The target is a nucleotidyltransferase from the Terrabacteria group, or possibly one domain of it.

Target sequence: MQYQNEAIDFLNDIHKAGVRYLLIGRRSIIAYGGPVQTMDYDIYVDNGSENLDLLFKIAKKYSLIPNKSKAKIKKHFMFKLENDVAVDVFCPKFFSIGKGKKMSFAQLYDRRNVATGEKGFTVNLPAIDDLIALKKLGSRPKDLEDIQYLEGLKQIKGK

Starting minibinder sequence: SERDETARDIMFFFRNMGNGNPDLLTEAERRVWEAVNGIRKSGGFNELSAEQREQGIVAFRSILEDLPDEDHPLRQLAALALEVLEQ

This is the structural model for those sequences.
Amino acid sequence: MQYQNEAIDFLNDIHKAGVRYLLIGRRSIIAYGGPVQTMDYDIYVDNGSENLDLLFKIAKKYSLIPNKSKAKIKKHFMFKLENDVAVDVFCPKFFSIGKGKKMSFAQLYDRRNVATGEKGFTVNLPAIDDLIALKKLGSRPKDLEDIQYLEGLKQIKGK
Amino acid sequence: SERDETARDIMFFFRNMGNGNPDLLTEAERRVWEAVNGIRKSGGFNELSAEQREQGIVAFRSILEDLPDEDHPLRQLAALALEVLEQ
Repeated sequence: MQYQNEAIDFLNDIHKAGVRYLLIGRRSIIAYGGPVQTMDYDIYVDNGSENLDLLFKIAKKYSLIPNKSKAKIKKHFMFKLENDVAVDVFCPKFFSIGKGKKMSFAQLYDRRNVATGEKGFTVNLPAIDDLIALKKLGSRPKDLEDIQYLEGLKQIKGK
Repeated sequence: SERDETARDIMFFFRNMGNGNPDLLTEAERRVWEAVNGIRKSGGFNELSAEQREQGIVAFRSILEDLPDEDHPLRQLAALALEVLEQ
């Protein structure tokens, strides 16, 4: 089963367990049908203590060990779940999106798009507008490419 | 080391989530961006001169006064940068 890796199985299990998360980064663009490739796994999670405990319980099944204590995570904005691979986990309570406006995890989660693929694999995605806003926080050329794709998708879908 | 790990996390978050266009930031937020970007341009926390380190400490302390929301991720970034500089 070389084409199915433990990070994908991990994501499926956290979804089934009710972990409050959103798939972000380039893998979220792939989930929206984008013509990009990545080896990375990036998630945005609710940093509430109960949510983190549930996340860590599932991660332990995969030997994915957090690189920071829960206490340290509360004062930080990211950590990694790692073994031979890594899942980058972002956990700020909100992002500043300019001119004093903020975008919280709860707001993105409430607007999430739940995508279902083959064999019942299900993933939480930010809504297209929210994912555009998240990509605007980055300044890399690939972020601009991803924004252009999402803007085009939004026009086609009428959203 | 824990210090070096924190320094790397600051740069990773800055590059990926640090509001890549500083013109969209409030003045207080932009000060964080400018201070961290200055460290990045100097080659990182370990490449700062003693004078640059002192200037950074002063800048981040001032930023923390101007950005009092402890839940703000750019304030958290600034606080961690100050910790690295003071070590």

All structures here are computed, and so is every verdict on whether a replacement strengthens binding, weakens it or leaves it alone.

The first variant changes the binder's Gly20 to Leu. This glycine lies in the loop after helix 1 and forms a backbone hydrogen bond with the target's Leu137. The modelled interface deteriorates, and the starting design remains the baseline. Leu20 rests against target Ser139, but the backbone bond is gone, and binder Phe13 loses touch with target Phe90. The loop probably needs glycine's small size or flexibility to meet the target's backbone.

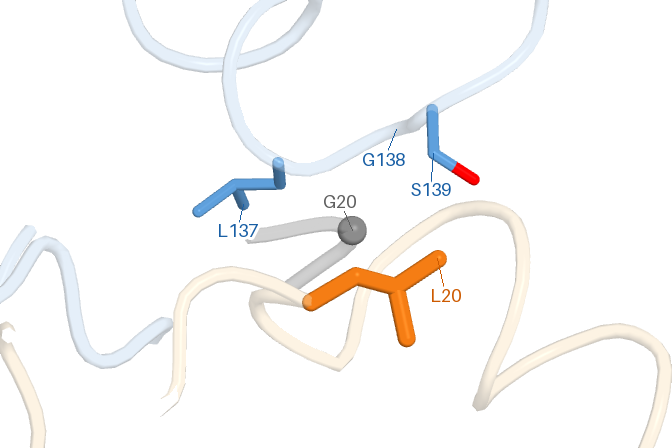
Gly20 to Leu near target Leu137, Gly138 and Ser139, with the old side chain in gray, the new one in orange and target residues in blue. Here and below, any dashes link polar atoms that lie close in one sampled model; some don't hold up in repeat predictions, and the text doesn't count them.

In helix 1, the binder's Asp9 forms a salt bridge with the target's Lys68. Changing Asp9 to Val makes the modelled interface deteriorate. Valine lies against target His76 and Met78, while binder Glu5 takes over the pairing with Lys68 and gives up its hydrogen bond to target Asn67. The new nonpolar contacts apparently do not make up for the original charge pair, and valine is also poorly suited to a helix.

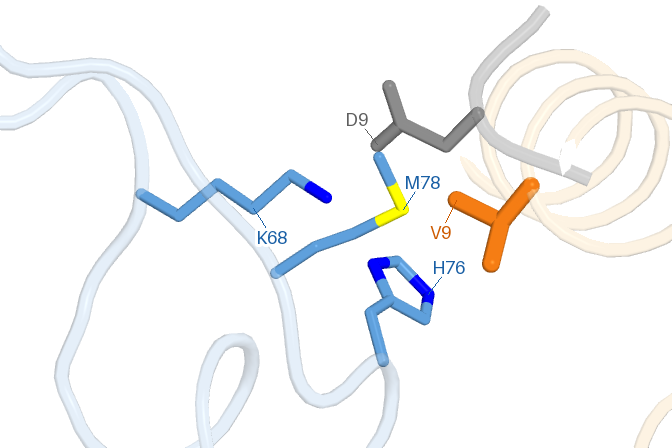
Asp9 to Val, with target Lys68, His76 and Met78.

Two replacements come together in the next variant, Met17 to Phe and Gln76 to Asn. The binder's Met17, in helix 1, sits against target Phe90 and Phe95, while its Gln76, in helix 4, only grazes the target from Lys74 to Phe77. The modelled interface improves, and both replacements enter the baseline. Phe17 keeps the two aromatic partners and also reaches target Leu137, and Asn76 settles against target Phe77. A ring plausibly fills this hydrophobic patch better than methionine, but the gain cannot be assigned to either replacement alone.

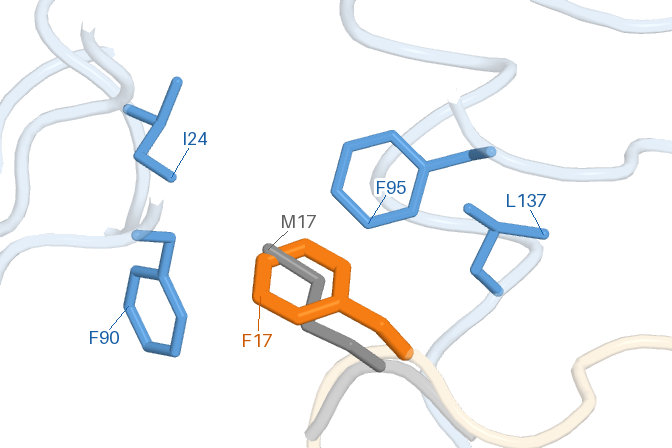
Met17 to Phe, with target Ile24, Phe90, Phe95 and Leu137.

Another variant combines Glu5 to Gln with Phe13 to Ser, both in helix 1. In the baseline, Glu5 is paired with target Lys68, and Phe13 lies against target Met78 and Phe95. The modelled interface deteriorates sharply. Gln5 merely brushes target Asn67, and Ser13 hardly reaches Met78. Removing a large ring from a hydrophobic patch is a likely cause, though the salt bridge disappears at the same time and may share the blame.

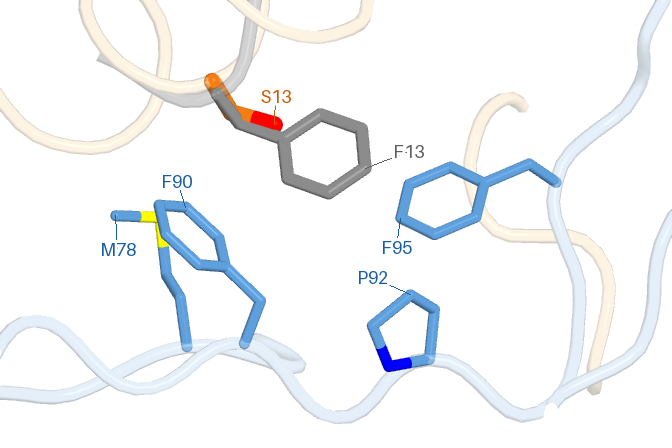
Phe13 to Ser, with target Met78, Phe90, Pro92 and Phe95.

The binder's Leu80, in helix 4, leans on the target's His76. With Leu80 to Met, the modelled interface improves, and this variant becomes the baseline. Methionine touches the same histidine, while salt bridges from binder Glu5 to target Lys68 and from binder Glu83 to target Lys75 drop out. The contacts do not explain the gain, although a flexible, unbranched chain may fit the histidine more comfortably.

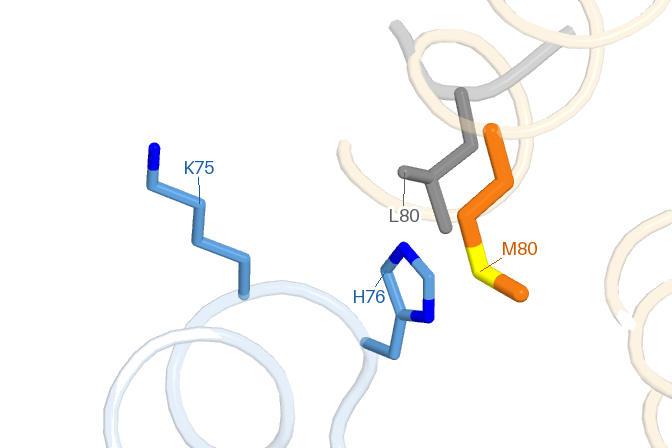
Leu80 to Met, with target Lys75 and His76.

The next replacement is Asp9 to Leu, at a position where the aspartate now touches target Met78 as well as pairing with Lys68. A large deterioration of the modelled interface follows. Leucine lies against both of those target residues but cannot form the salt bridge. Since leucine is at home in a helix, the loss of the negative charge beside the lysine is the more convincing explanation.

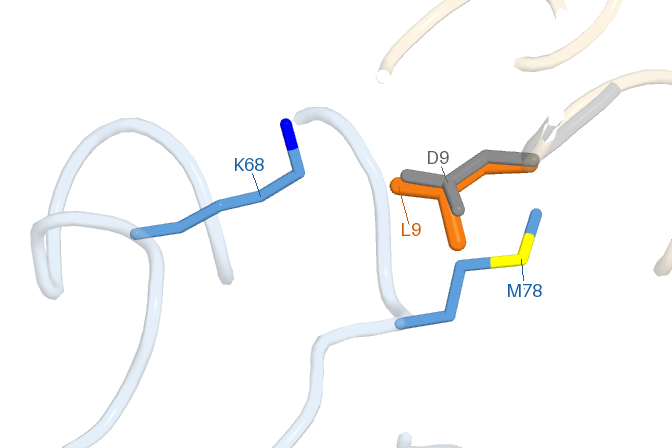
Asp9 to Leu, with target Lys68 and Met78.

In the loop before helix 4, the binder's Asp71 lies along the target's Lys93 and forms a salt bridge with it. The modelled interface deteriorates on changing Asp71 to Leu. The leucine loses the lysine and makes only glancing contact with target Phe77 and Phe94. It seems to give up a useful charge pair without getting close enough to those rings to benefit from being hydrophobic.

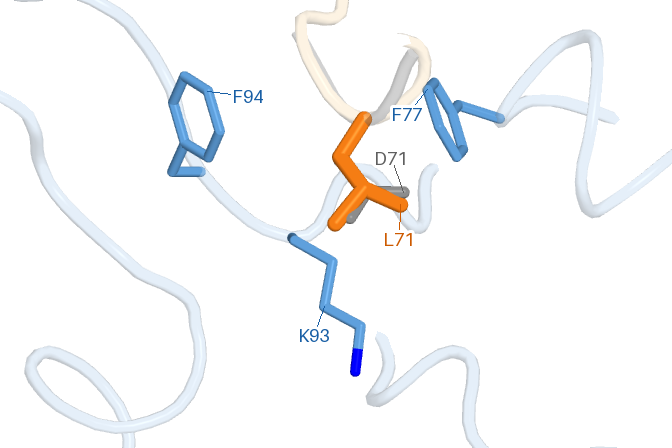
Asp71 to Leu, with target Phe77, Lys93 and Phe94.

Phe12 to Ala shortens a helix 1 side chain that rests on the target's Asp88 and Phe90. Here the modelled interface deteriorates. Alanine has no lasting contact with the target, and new contacts elsewhere, from binder Phe17 to target Ile24 and from binder Met80 to target Met78, do not compensate. A methyl group is probably too short to span the gap.

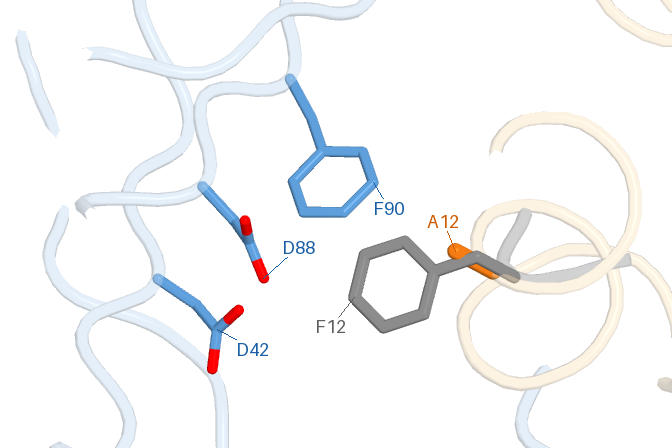
Phe12 to Ala, with target Asp42, Asp88 and Phe90.

The following variant pairs Asp9 to Met with Asn76 to Gln. Asp9 has its salt bridge to target Lys68 and its contact with Met78, while the binder's Asn76 touches target Phe77 and hydrogen-bonds to the backbone of Lys75. The result is a deterioration of the modelled interface. Met9 touches the same partners without the charge pair. Gln76 stays on Phe77, but its hydrogen bond moves to the backbone of target Lys74. The outcome fits the other losses of Asp9, though the glutamine may contribute too.

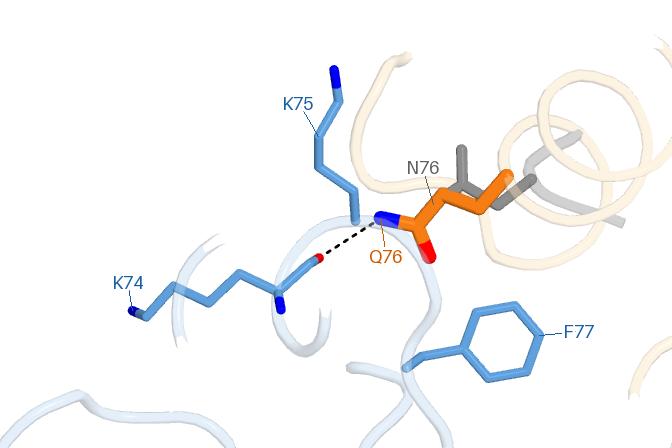
Asn76 to Gln, with target Lys74, Lys75 and Phe77.

Phe17 to Ile and Met80 to Asn are made together. The binder's Phe17 touches target Phe90, Phe95 and Leu137, and its Met80 rests on target His76. The modelled interface deteriorates greatly. Ile17 keeps the two phenylalanines but no longer reaches Leu137, and Asn80 only skims target Lys75 and His76. Binder Phe13 also loses target Phe95, and binder Arg15 loses a backbone hydrogen bond with target Ser139. Smaller side chains probably loosen the packing of both helices, in proportions this variant cannot separate.

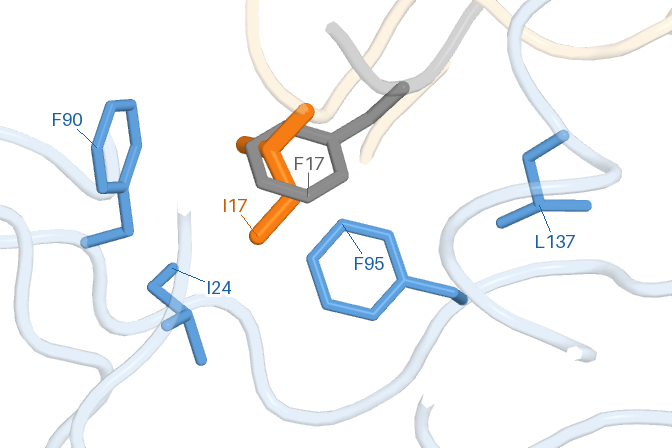
Phe17 to Ile, with target Ile24, Phe90, Phe95 and Leu137.

At the start of helix 4, the binder's Pro73 nestles against the target's Pro92 and Phe94. Changing Pro73 to Val causes the modelled interface to deteriorate. Valine keeps Pro92 but exchanges Phe94 for target Phe77. Proline packs well against aromatic rings and suits the first turn of a helix, so both the contact and the local backbone shape may suffer.

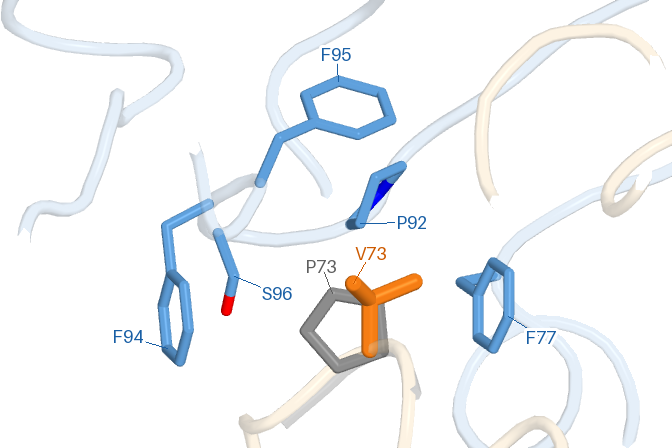
Pro73 to Val, with target Phe77, Pro92, Phe94, Phe95 and Ser96.

Phe12 to Gln puts a polar side chain where the ring meets target Asp88 and Phe90. The modelled interface holds about level, and the baseline keeps phenylalanine. Gln12 hydrogen-bonds to Asp88 and lies against target Met78. Unlike alanine, it is long enough to reach the target, and its polar contact appears to offset the lost aromatic one.

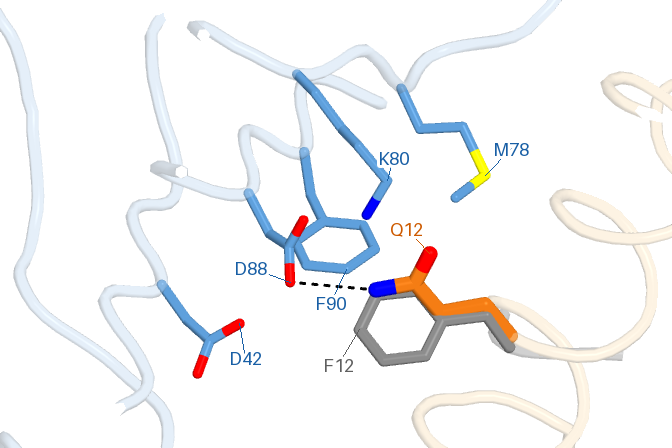
Phe12 to Gln, with target Asp42, Met78, Lys80, Asp88 and Phe90.

In helix 4, Met80 to Phe replaces the flexible chain resting on target His76 with a rigid ring. The modelled interface deteriorates markedly. Phe80 touches target Lys75 and Phe77 in addition to His76, so a shortage of contacts is not the explanation. The ring may be too bulky for helix 4 to sit as it does with methionine.

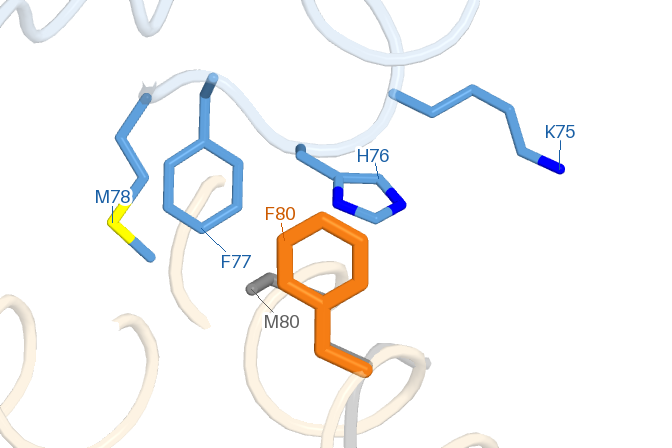
Met80 to Phe, with target Lys75, His76, Phe77 and Met78.

Phe12 to Arg brings a positive charge to the position facing target Asp88 and Phe90. There is little change in the modelled interface, and the replacement is not carried forward. Arg12 forms a salt bridge with Asp88 and still lies against Phe90, but it also comes close to the target's positively charged Lys80. That repulsion may cancel what the salt bridge offers.

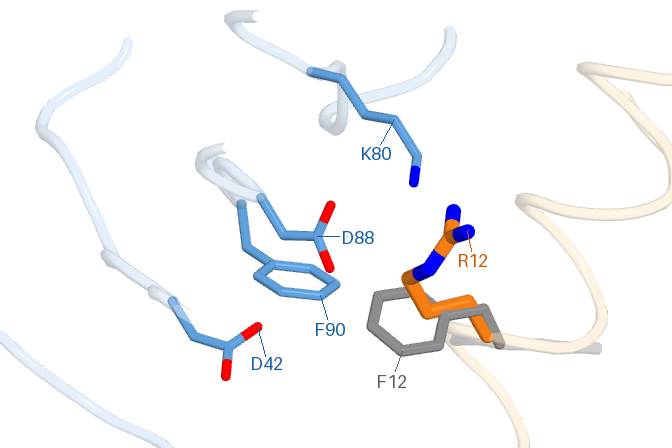
Phe12 to Arg, with target Asp42, Lys80, Asp88 and Phe90.

The binder's Asn76 touches target Phe77 and hydrogen-bonds to the backbone of target Lys75. With Asn76 to Asp, the modelled interface deteriorates. Aspartate has nearly the same shape and keeps the contact with Phe77, but the hydrogen bond vanishes. The likely reason is that the asparagine amide donates to a backbone carbonyl, which a carboxylate cannot do.

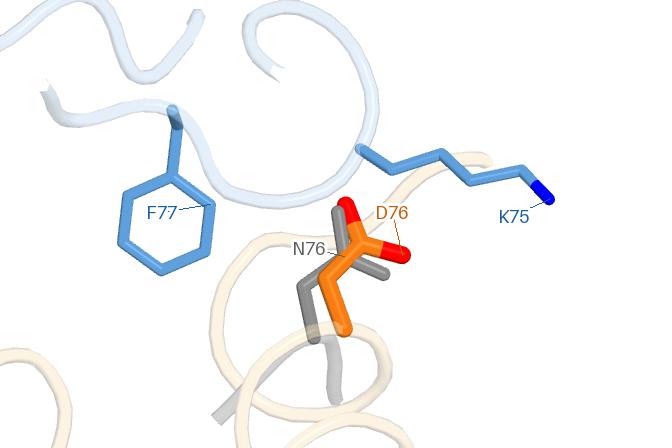
Asn76 to Asp, with target Lys75 and Phe77.

Near the end of helix 1, the binder's Asn16 hydrogen-bonds to target Arg140 and, backbone to backbone, to target Gly138. Asn16 to His leaves the modelled interface essentially unchanged, so asparagine stays. Histidine preserves both bonds and also lies against Arg140, while binder Gly20 loses its backbone bond with target Leu137. The gain and the loss may roughly balance.

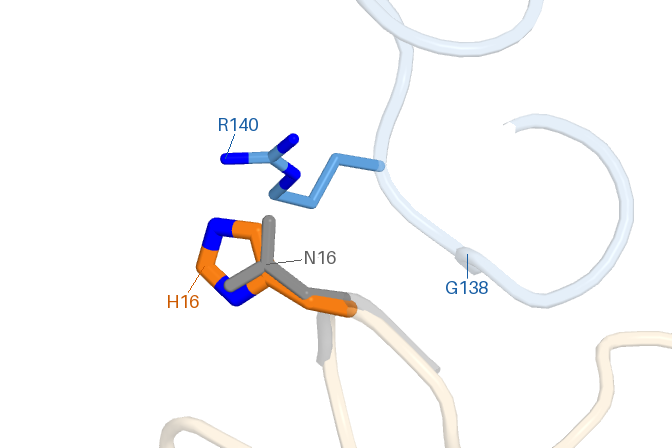
Asn16 to His, with target Gly138 and Arg140.

Asn19 to Ser alters the loop after helix 1, at a residue whose backbone hydrogen-bonds to that of target Leu137. The modelled interface improves, and the serine joins the baseline. Ser19 makes the same backbone bond, so the contacts offer no explanation. A smaller side chain may simply be easier to accommodate where the two backbones meet.

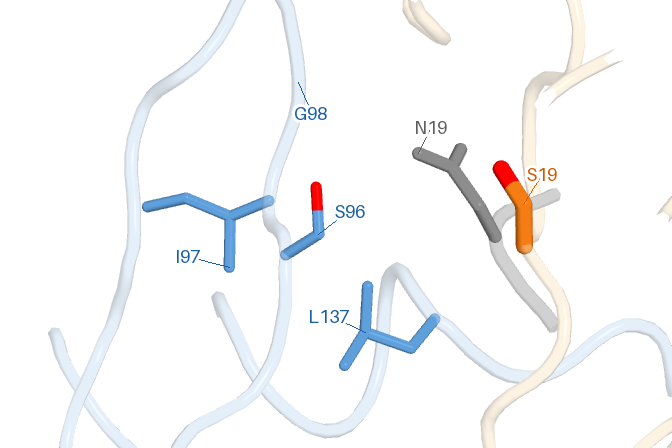
Asn19 to Ser, with target Ser96, Ile97, Gly98 and Leu137.

The best design overall carries Met17 to Phe, Asn19 to Ser, Gln76 to Asn and Leu80 to Met. Its modelled interface is greatly improved over the starting one and is predicted with confidence.

Final sequence: SERDETARDIMFFFRNFGSGNPDLLTEAERRVWEAVNGIRKSGGFNELSAEQREQGIVAFRSILEDLPDEDHPLRNLAAMALEVLEQ

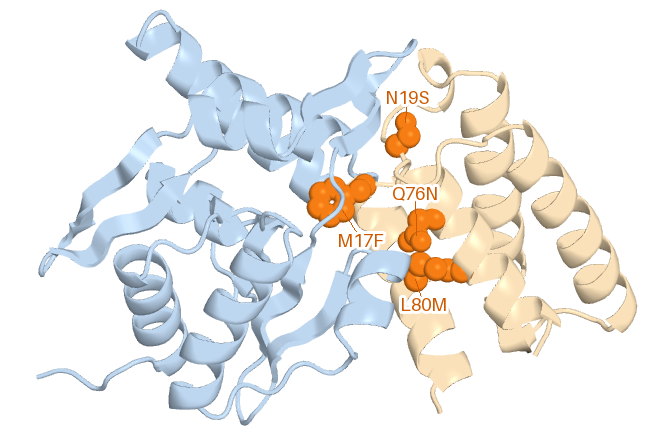
The whole final complex, with the target in pale blue, the binder in pale orange and the side chains that differ from the start as orange spheres.

Against this target, the predictions favor large hydrophobic side chains on helix 1, with binder Phe13 and Phe17 covering target Met78, Phe90, Phe95 and Leu137, although the evidence for each comes from paired replacements. Position 12 needs enough length to reach the area around target Asp88, and Phe, Gln and Arg serve about equally. Position 16 accepts Asn or His as a hydrogen-bonding partner for target Arg140. In the following loop, the small Ser19 and Gly20 are preferred where the binder's backbone meets that of target Leu137.

The predictions also favor acidic residues opposite the target's lysines, specifically Asp9 for Lys68 and Asp71 for Lys93. On helix 4, they favor Pro73 against target Pro92 and Phe94, a hydrogen-bond donor such as Asn76 for the target backbone at Lys75, and a flexible Met80 on target His76. They argue against trading either aspartate for a hydrophobic residue, shrinking the aromatic side chains of helix 1 to very small ones, placing a negative charge at position 76, or adding bulk at positions 20 and 80, even when it brings new contacts.